User: My target is a DUF1795 domain-containing protein from Flavobacterium. How does this 67-residue minibinder sit on it?

Target: MKKLLKQKMLLFVSFIFFTTAVFAQEDDAVEEEMTQVAIDMKFNKSLYPMNEGNMYYSDTPKAVIMAMEVPQKYSEMKAELDSESQPEDLKNTKKGEFEEAGTKVIYFTGIMTDDTGKEIFMEILVKKATEDTCIMITSMYELSAKEKFSKEARKAILSAKIVQ

Starting design: SGKKFFRFVLLLSIKHAFAYFNRLDSRSSFKDEVEELFEEEEEYAKENLSPEEFEALMRVIEQLRRQ

Expert: Every structure and outcome here is a computed prediction, with no measurement behind it. The binder's first helix lies across a methionine-rich sheet. At one end, its Phe5 and Phe6 make backbone hydrogen bonds to target Glu80. Its Val9, Leu10, Ile14, Ala17 and Phe18 cover hydrophobic target residues, while its Tyr20 and Phe21 reach the area around target Tyr57 and Val64. The third helix rests along target Met68 to Pro71.

User: What does K4T+L24K do?

Expert: It outperforms the starting design in silico and becomes the baseline. Both mutations are in binder loops. Lys4's backbone hydrogen bond to target Glu80 gives way to Thr4 resting against target Glu84. Leu24 touches target Tyr57 and Lys62, whereas Lys24 has no lasting partner. The binder also shifts, and the contacts do not readily explain the gain.

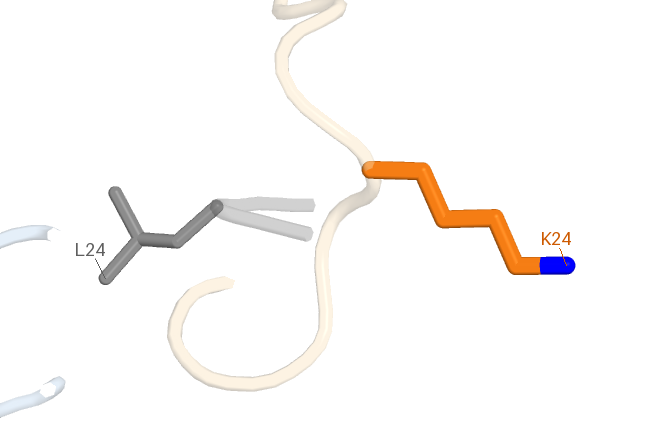
L24K, with the old binder laid onto the new pose, the old side chain gray and the new orange; target residues, otherwise blue, are too distant to appear. Throughout, dashed lines are the polar contacts of just the one model drawn; the text goes by what most predictions agree on, which may be fewer bonds.

User: How about T4V+R7M+F21R?

Expert: This design underperforms the baseline by a wide margin, and no reliable placement is predicted. In the baseline, binder Thr4 touches target Glu84, binder Arg7 forms a salt bridge with it, and binder Phe21 nestles among target Val64, Ile120 and Met140. A charge in that greasy patch is a plausible cause, though it is not isolated.

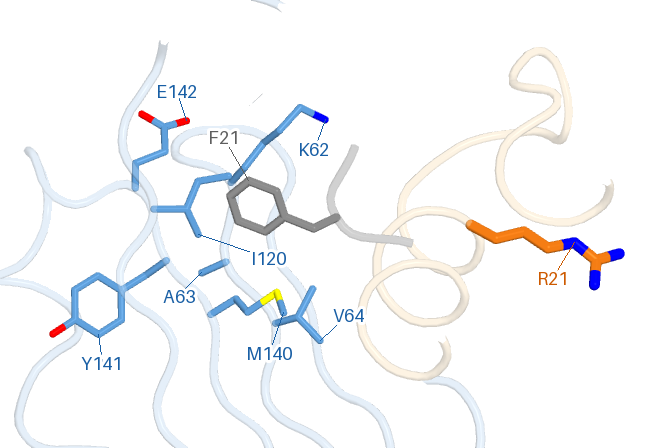
F21R, laid onto the earlier design's pose, with target Lys62, Val64, Ile120 and Met140.

User: And R7N+F18R+R59H?

Expert: It underperforms in silico. Binder Phe18 covers target Met112, Ile120 and Met140, while Arg18 instead hydrogen-bonds to the backbone of target Thr113. Binder Asn7 lacks the salt bridge to target Glu84, and His59, in the third helix, loses target Pro71. The binder moves, and lost hydrophobic packing may outweigh its new hydrogen bonds.

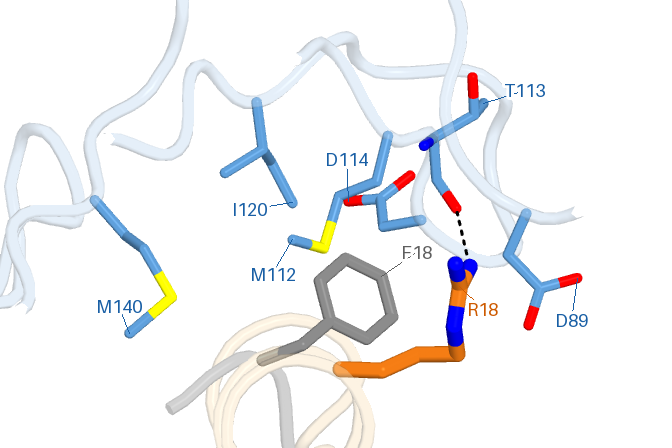
F18R with target Met112, Thr113, Asp114, Ile120 and Met140.

User: What happens with R7K+F21S?

Expert: The design heavily underperforms in silico. Binder Lys7 only grazes target Glu84, and binder Ser21 merely brushes target Lys62, giving up the ring's contacts with target Val64, Ile120 and Met140. Together with the Arg21 design, this suggests that position 21 needs hydrophobic bulk.

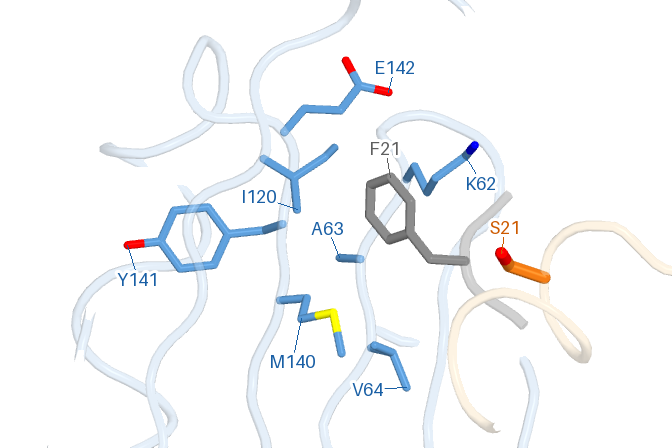
F21S with target Lys62, Val64, Ile120 and Met140.

User: What about A17G+Y20K?

Expert: This pair underperforms the baseline in silico. Binder Ala17 rests on target Met66 and Met140; glycine removes its methyl group and generally weakens helices. Binder Lys20 keeps tyrosine's contacts with target Met55 and Tyr57 and turns a hydrogen bond with target Glu52 into a salt bridge. The pose changes too, and either mutation could be responsible.

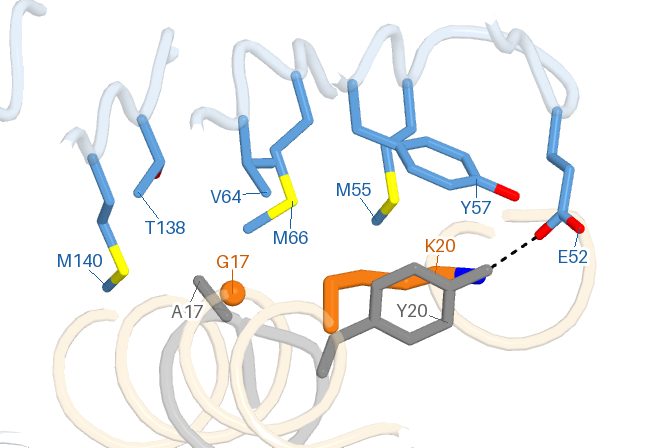
A17G and Y20K with target Glu52, Met55, Tyr57, Met66 and Met140.

User: How does S13Y+Y20M fare?

Expert: It underperforms severely, with no dependable predicted pose. Binder Ser13 lightly touches target Met66, Met68, Met136 and Thr138, in a space probably too tight for tyrosine. Binder Met20 also removes the hydroxyl available to target Glu52, so crowding is not the only candidate.

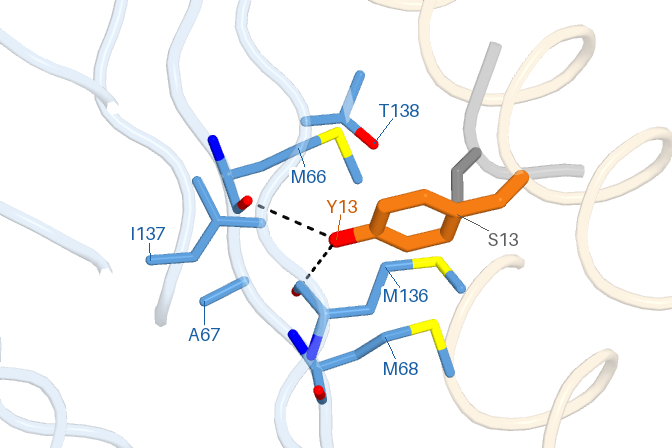
S13Y with target Met66, Met68, Met136 and Thr138.

User: And T4Y+F5Q?

Expert: In silico it greatly underperforms, and its placement is uncertain. In the baseline, binder Thr4 meets target Glu84, and binder Phe5 lies against target Val70 and Gln72. Polar glutamine may cover that surface poorly, or a bulky tyrosine may disturb the loop leading into the helix.

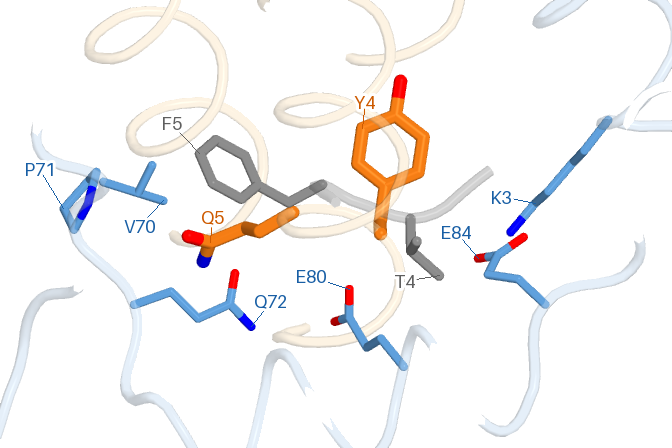
T4Y and F5Q with target Val70, Gln72, Glu80 and Glu84.

User: What comes of T4Y+V9F+Y20V?

Expert: It also underperforms by a large margin, without a convincing modelled complex. Binder Val9 fits against target Val70 and Met136, where phenylalanine may be too large. Valine at binder position 20 may be too short to reach target Met55 and Tyr57. Tyr4 recurs from the previous design and remains a suspect.

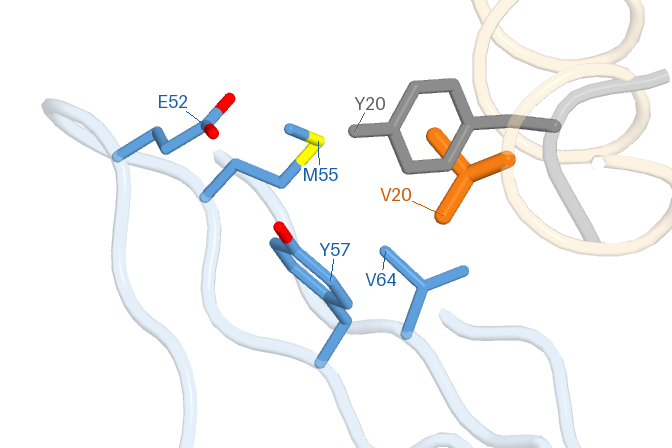
Y20V with target Glu52, Met55, Tyr57 and Val64.

User: How about S13A+R23V?

Expert: This design outperforms the baseline in silico, and both mutations are carried forward. Binder Ala13 makes the same light contacts as serine, but alanine favors helices and may better suit the target's methionines. In the loop, binder Arg23 only skims target Lys62, whereas Val23 makes a backbone hydrogen bond to it. As the binder resettles, its Tyr20 trades a hydrogen bond with target Glu52 for ones with target Ser58 and Lys62. Neither mutation can take sole credit.

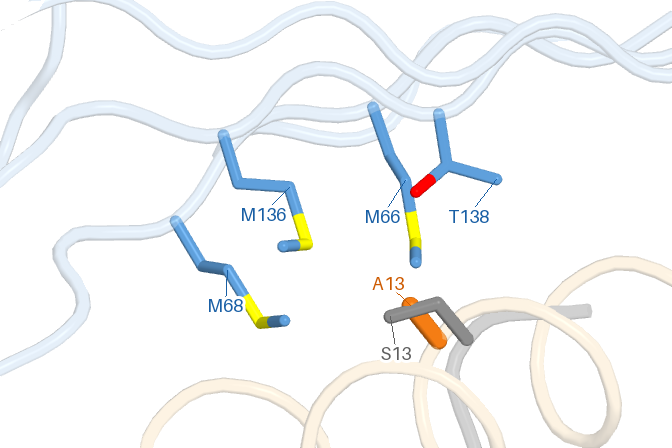
S13A with target Met66, Met68, Met136 and Thr138.

User: What does R7Q+Y20F do?

Expert: It roughly matches the baseline in silico and is not kept. Binder Gln7 loses the salt bridge to target Glu84. Binder Phe20 loses the hydrogen bond to target Ser58 but stays on target Met55 and Tyr57 and adds Val64. The hydroxyl and the salt bridge both look dispensable.

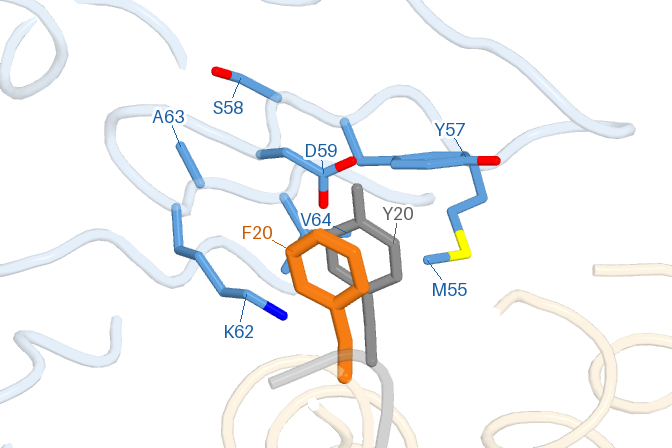
Y20F with target Met55, Tyr57, Ser58, Lys62 and Val64.

User: And A13I+N22E?

Expert: The design underperforms sharply, and the prediction cannot place it with confidence. Branched isoleucine probably crowds the gap where binder Ala13 faces target Met66, Met68 and Thr138, echoing the Tyr13 design. Binder Asn22 sits near target Asp114, so a glutamate there could add repulsion.

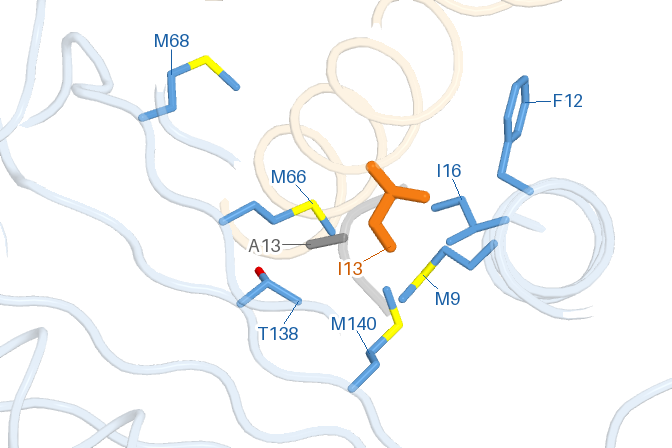
A13I with target Met66, Met68, Thr138 and Met140.

User: What happens with F6A+Y20F+F21L?

Expert: It outperforms in silico and becomes the new baseline. Binder Ala6 keeps phenylalanine's contacts with target Met77, Glu80 and Leu81 and gains a backbone hydrogen bond to Glu80. Binder Phe20 sheds tyrosine's hydrogen bonds and lies on target Met55, Tyr57 and Val64. Binder Leu21 retains target Lys62, Ala63, Val64 and Met140 while releasing Ile120 and Tyr141, so a ring seems unnecessary there. The pose shifts, and binder Thr4 now hydrogen-bonds to target Glu84. Smaller side chains may let the helix seat better, though their contributions cannot be separated.

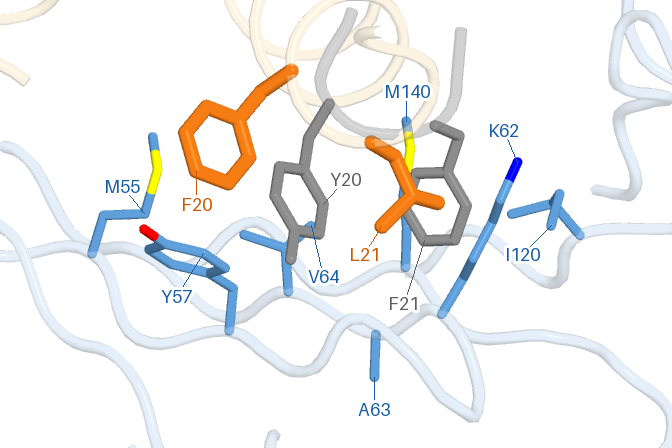
Y20F and F21L with target Met55, Tyr57, Lys62, Val64 and Met140.

User: How does R7Q+A17L compare?

Expert: It runs about level in silico, so the baseline stays. Where binder Ala17 touches target Met140, leucine also reaches target Val64, Met66 and Thr138. Binder Gln7 swaps arginine's contacts with target Glu84 and Ser85 for a hydrogen bond to target Ser83, and binder Thr4 lets go of target Glu84. The gains and losses may cancel.

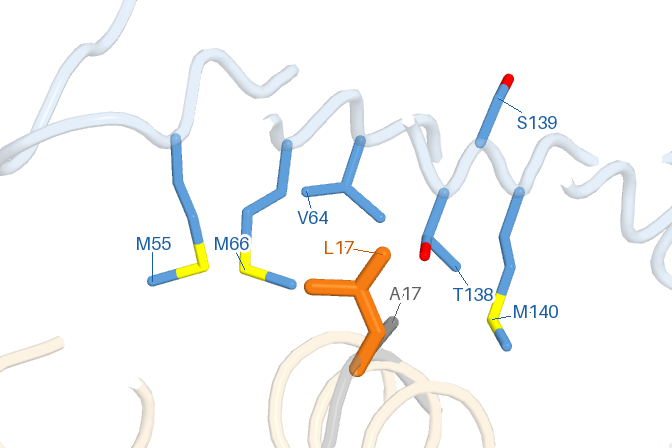
A17L with target Val64, Met66, Thr138 and Met140.

User: What about L10F+A17L+N22Y?

Expert: It underperforms the baseline by a long way in silico. Binder Leu10 sits among target Leu81, Phe108 and Ile124; phenylalanine leaves target Phe108 and reaches Met77, Val126 and Met136. Binder Leu17 again broadens its contacts, and binder Tyr22 hydrogen-bonds to target Asp114, which asparagine only grazes. Since Leu17 is tolerated alongside Gln7, the new rings are the likelier cause, perhaps by forcing the accompanying shift in pose. Extra contacts need not mean a better fit.

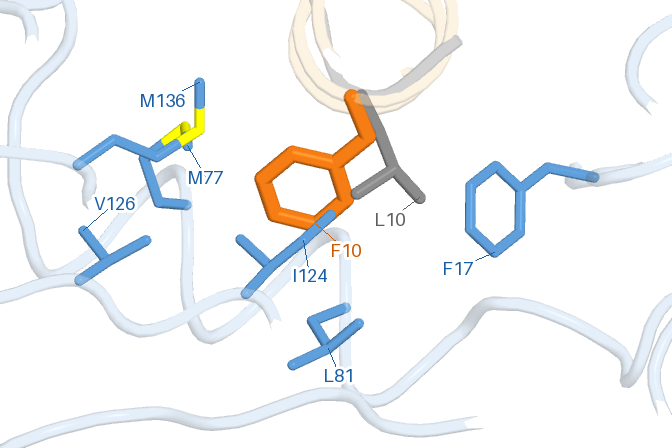
L10F, with the old binder laid onto the new pose, beside target Met77, Leu81, Ile124, Val126 and Met136.

User: And R7Q+N22K?

Expert: The computed result is about even, and neither mutation is kept. Binder Gln7 again turns from target Glu84 and Ser85 to Ser83, while binder Thr4 moves its hydrogen bonding from target Glu84 to Glu80. Binder Lys22 finds no stable partner, despite the acidic target Asp114 and Asp115 near the original asparagine.

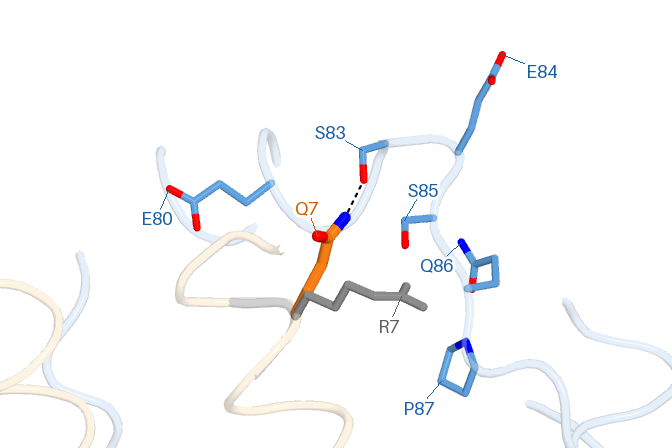
R7Q with target Glu80, Ser83, Glu84 and Ser85.

User: What does R7Q+H16Y+F18K give?

Expert: It performs much like the baseline in silico, which stays in place. Binder Gln7 makes only glancing contacts, and binder Tyr16 rests on target Met66 as histidine does. Binder Lys18 keeps target Met112 but loses Thr113, Asp114 and Met140, while binder Asn22 gains a hydrogen bond to the backbone of target Asp115. Position 18 can apparently accept a charge, so charge alone is unlikely to explain the Arg18 design.

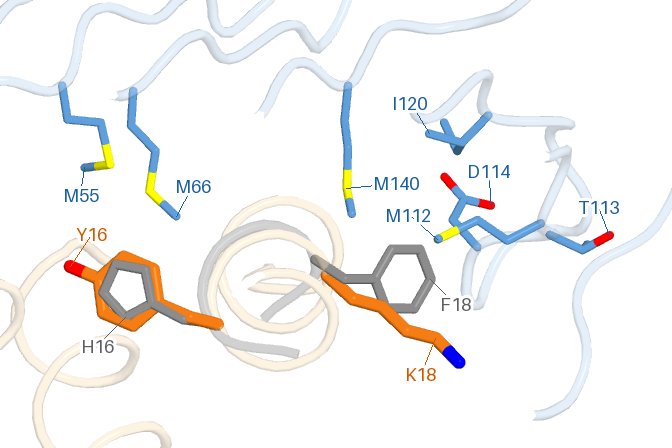
H16Y and F18K with target Met66, Met112, Asp114 and Met140.

User: How about R7Q+A17L+E62A?

Expert: It is roughly on a par in silico and is not carried forward. Binder Gln7 again bonds to target Ser83, and binder Leu17 spreads beyond target Met140 to Val64, Met66 and Thr138. Binder position 62, in the third helix, has no persistent contact as glutamate or alanine, consistent with R7Q+A17L faring similarly.

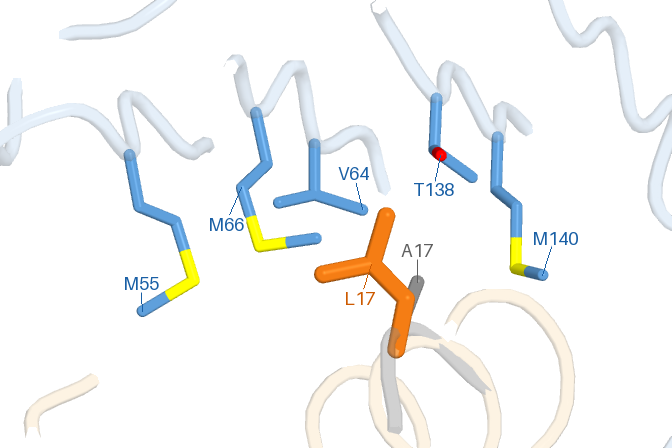
A17L with target Met55, Val64, Met66, Thr138 and Met140.

User: Which design is best overall?

Expert: The one carrying K4T+F6A+S13A+Y20F+F21L+R23V+L24K. It far outperforms the starting design in silico, and its interface is predicted with confidence.

Final design: SGKTFARFVLLLAIKHAFAFLNVKDSRSSFKDEVEELFEEEEEYAKENLSPEEFEALMRVIEQLRRQ

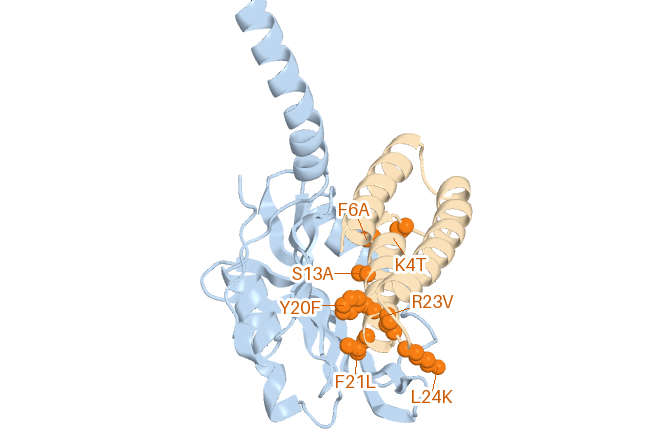
The whole final complex, with the target pale blue, the binder pale orange and the side chains that differ from the start as orange spheres.

User: What does this target want from a binder?

Expert: The predictions favor a helix with a closely fitted hydrophobic face. Binder Val9, Leu10 and Ile14 form its middle, over target Phe108, Ile124, Met136 and their neighbors. At one end, binder Thr4, Phe5 and Ala6 combine packing with hydrogen bonds to target Glu80 and Glu84. At the other, they favor an aromatic ring at binder position 20, against target Met55 and Tyr57, and leucine or phenylalanine at 21, against target Val64 and Met140. Binder Val60 and Leu64 add third-helix packing on target Met68.

Binder position 13 does best small, as alanine, while 17 accepts alanine or leucine. Positions 7, 16, 18 and 62 tolerate some substitutions. The predictions argue against bulk at 13 and polar or charged residues at 21. More tentatively, they disfavor rings at 4, 9 and 10, glutamine at 5, glycine at 17, and glutamate or tyrosine at 22, all of which appear only alongside other mutations.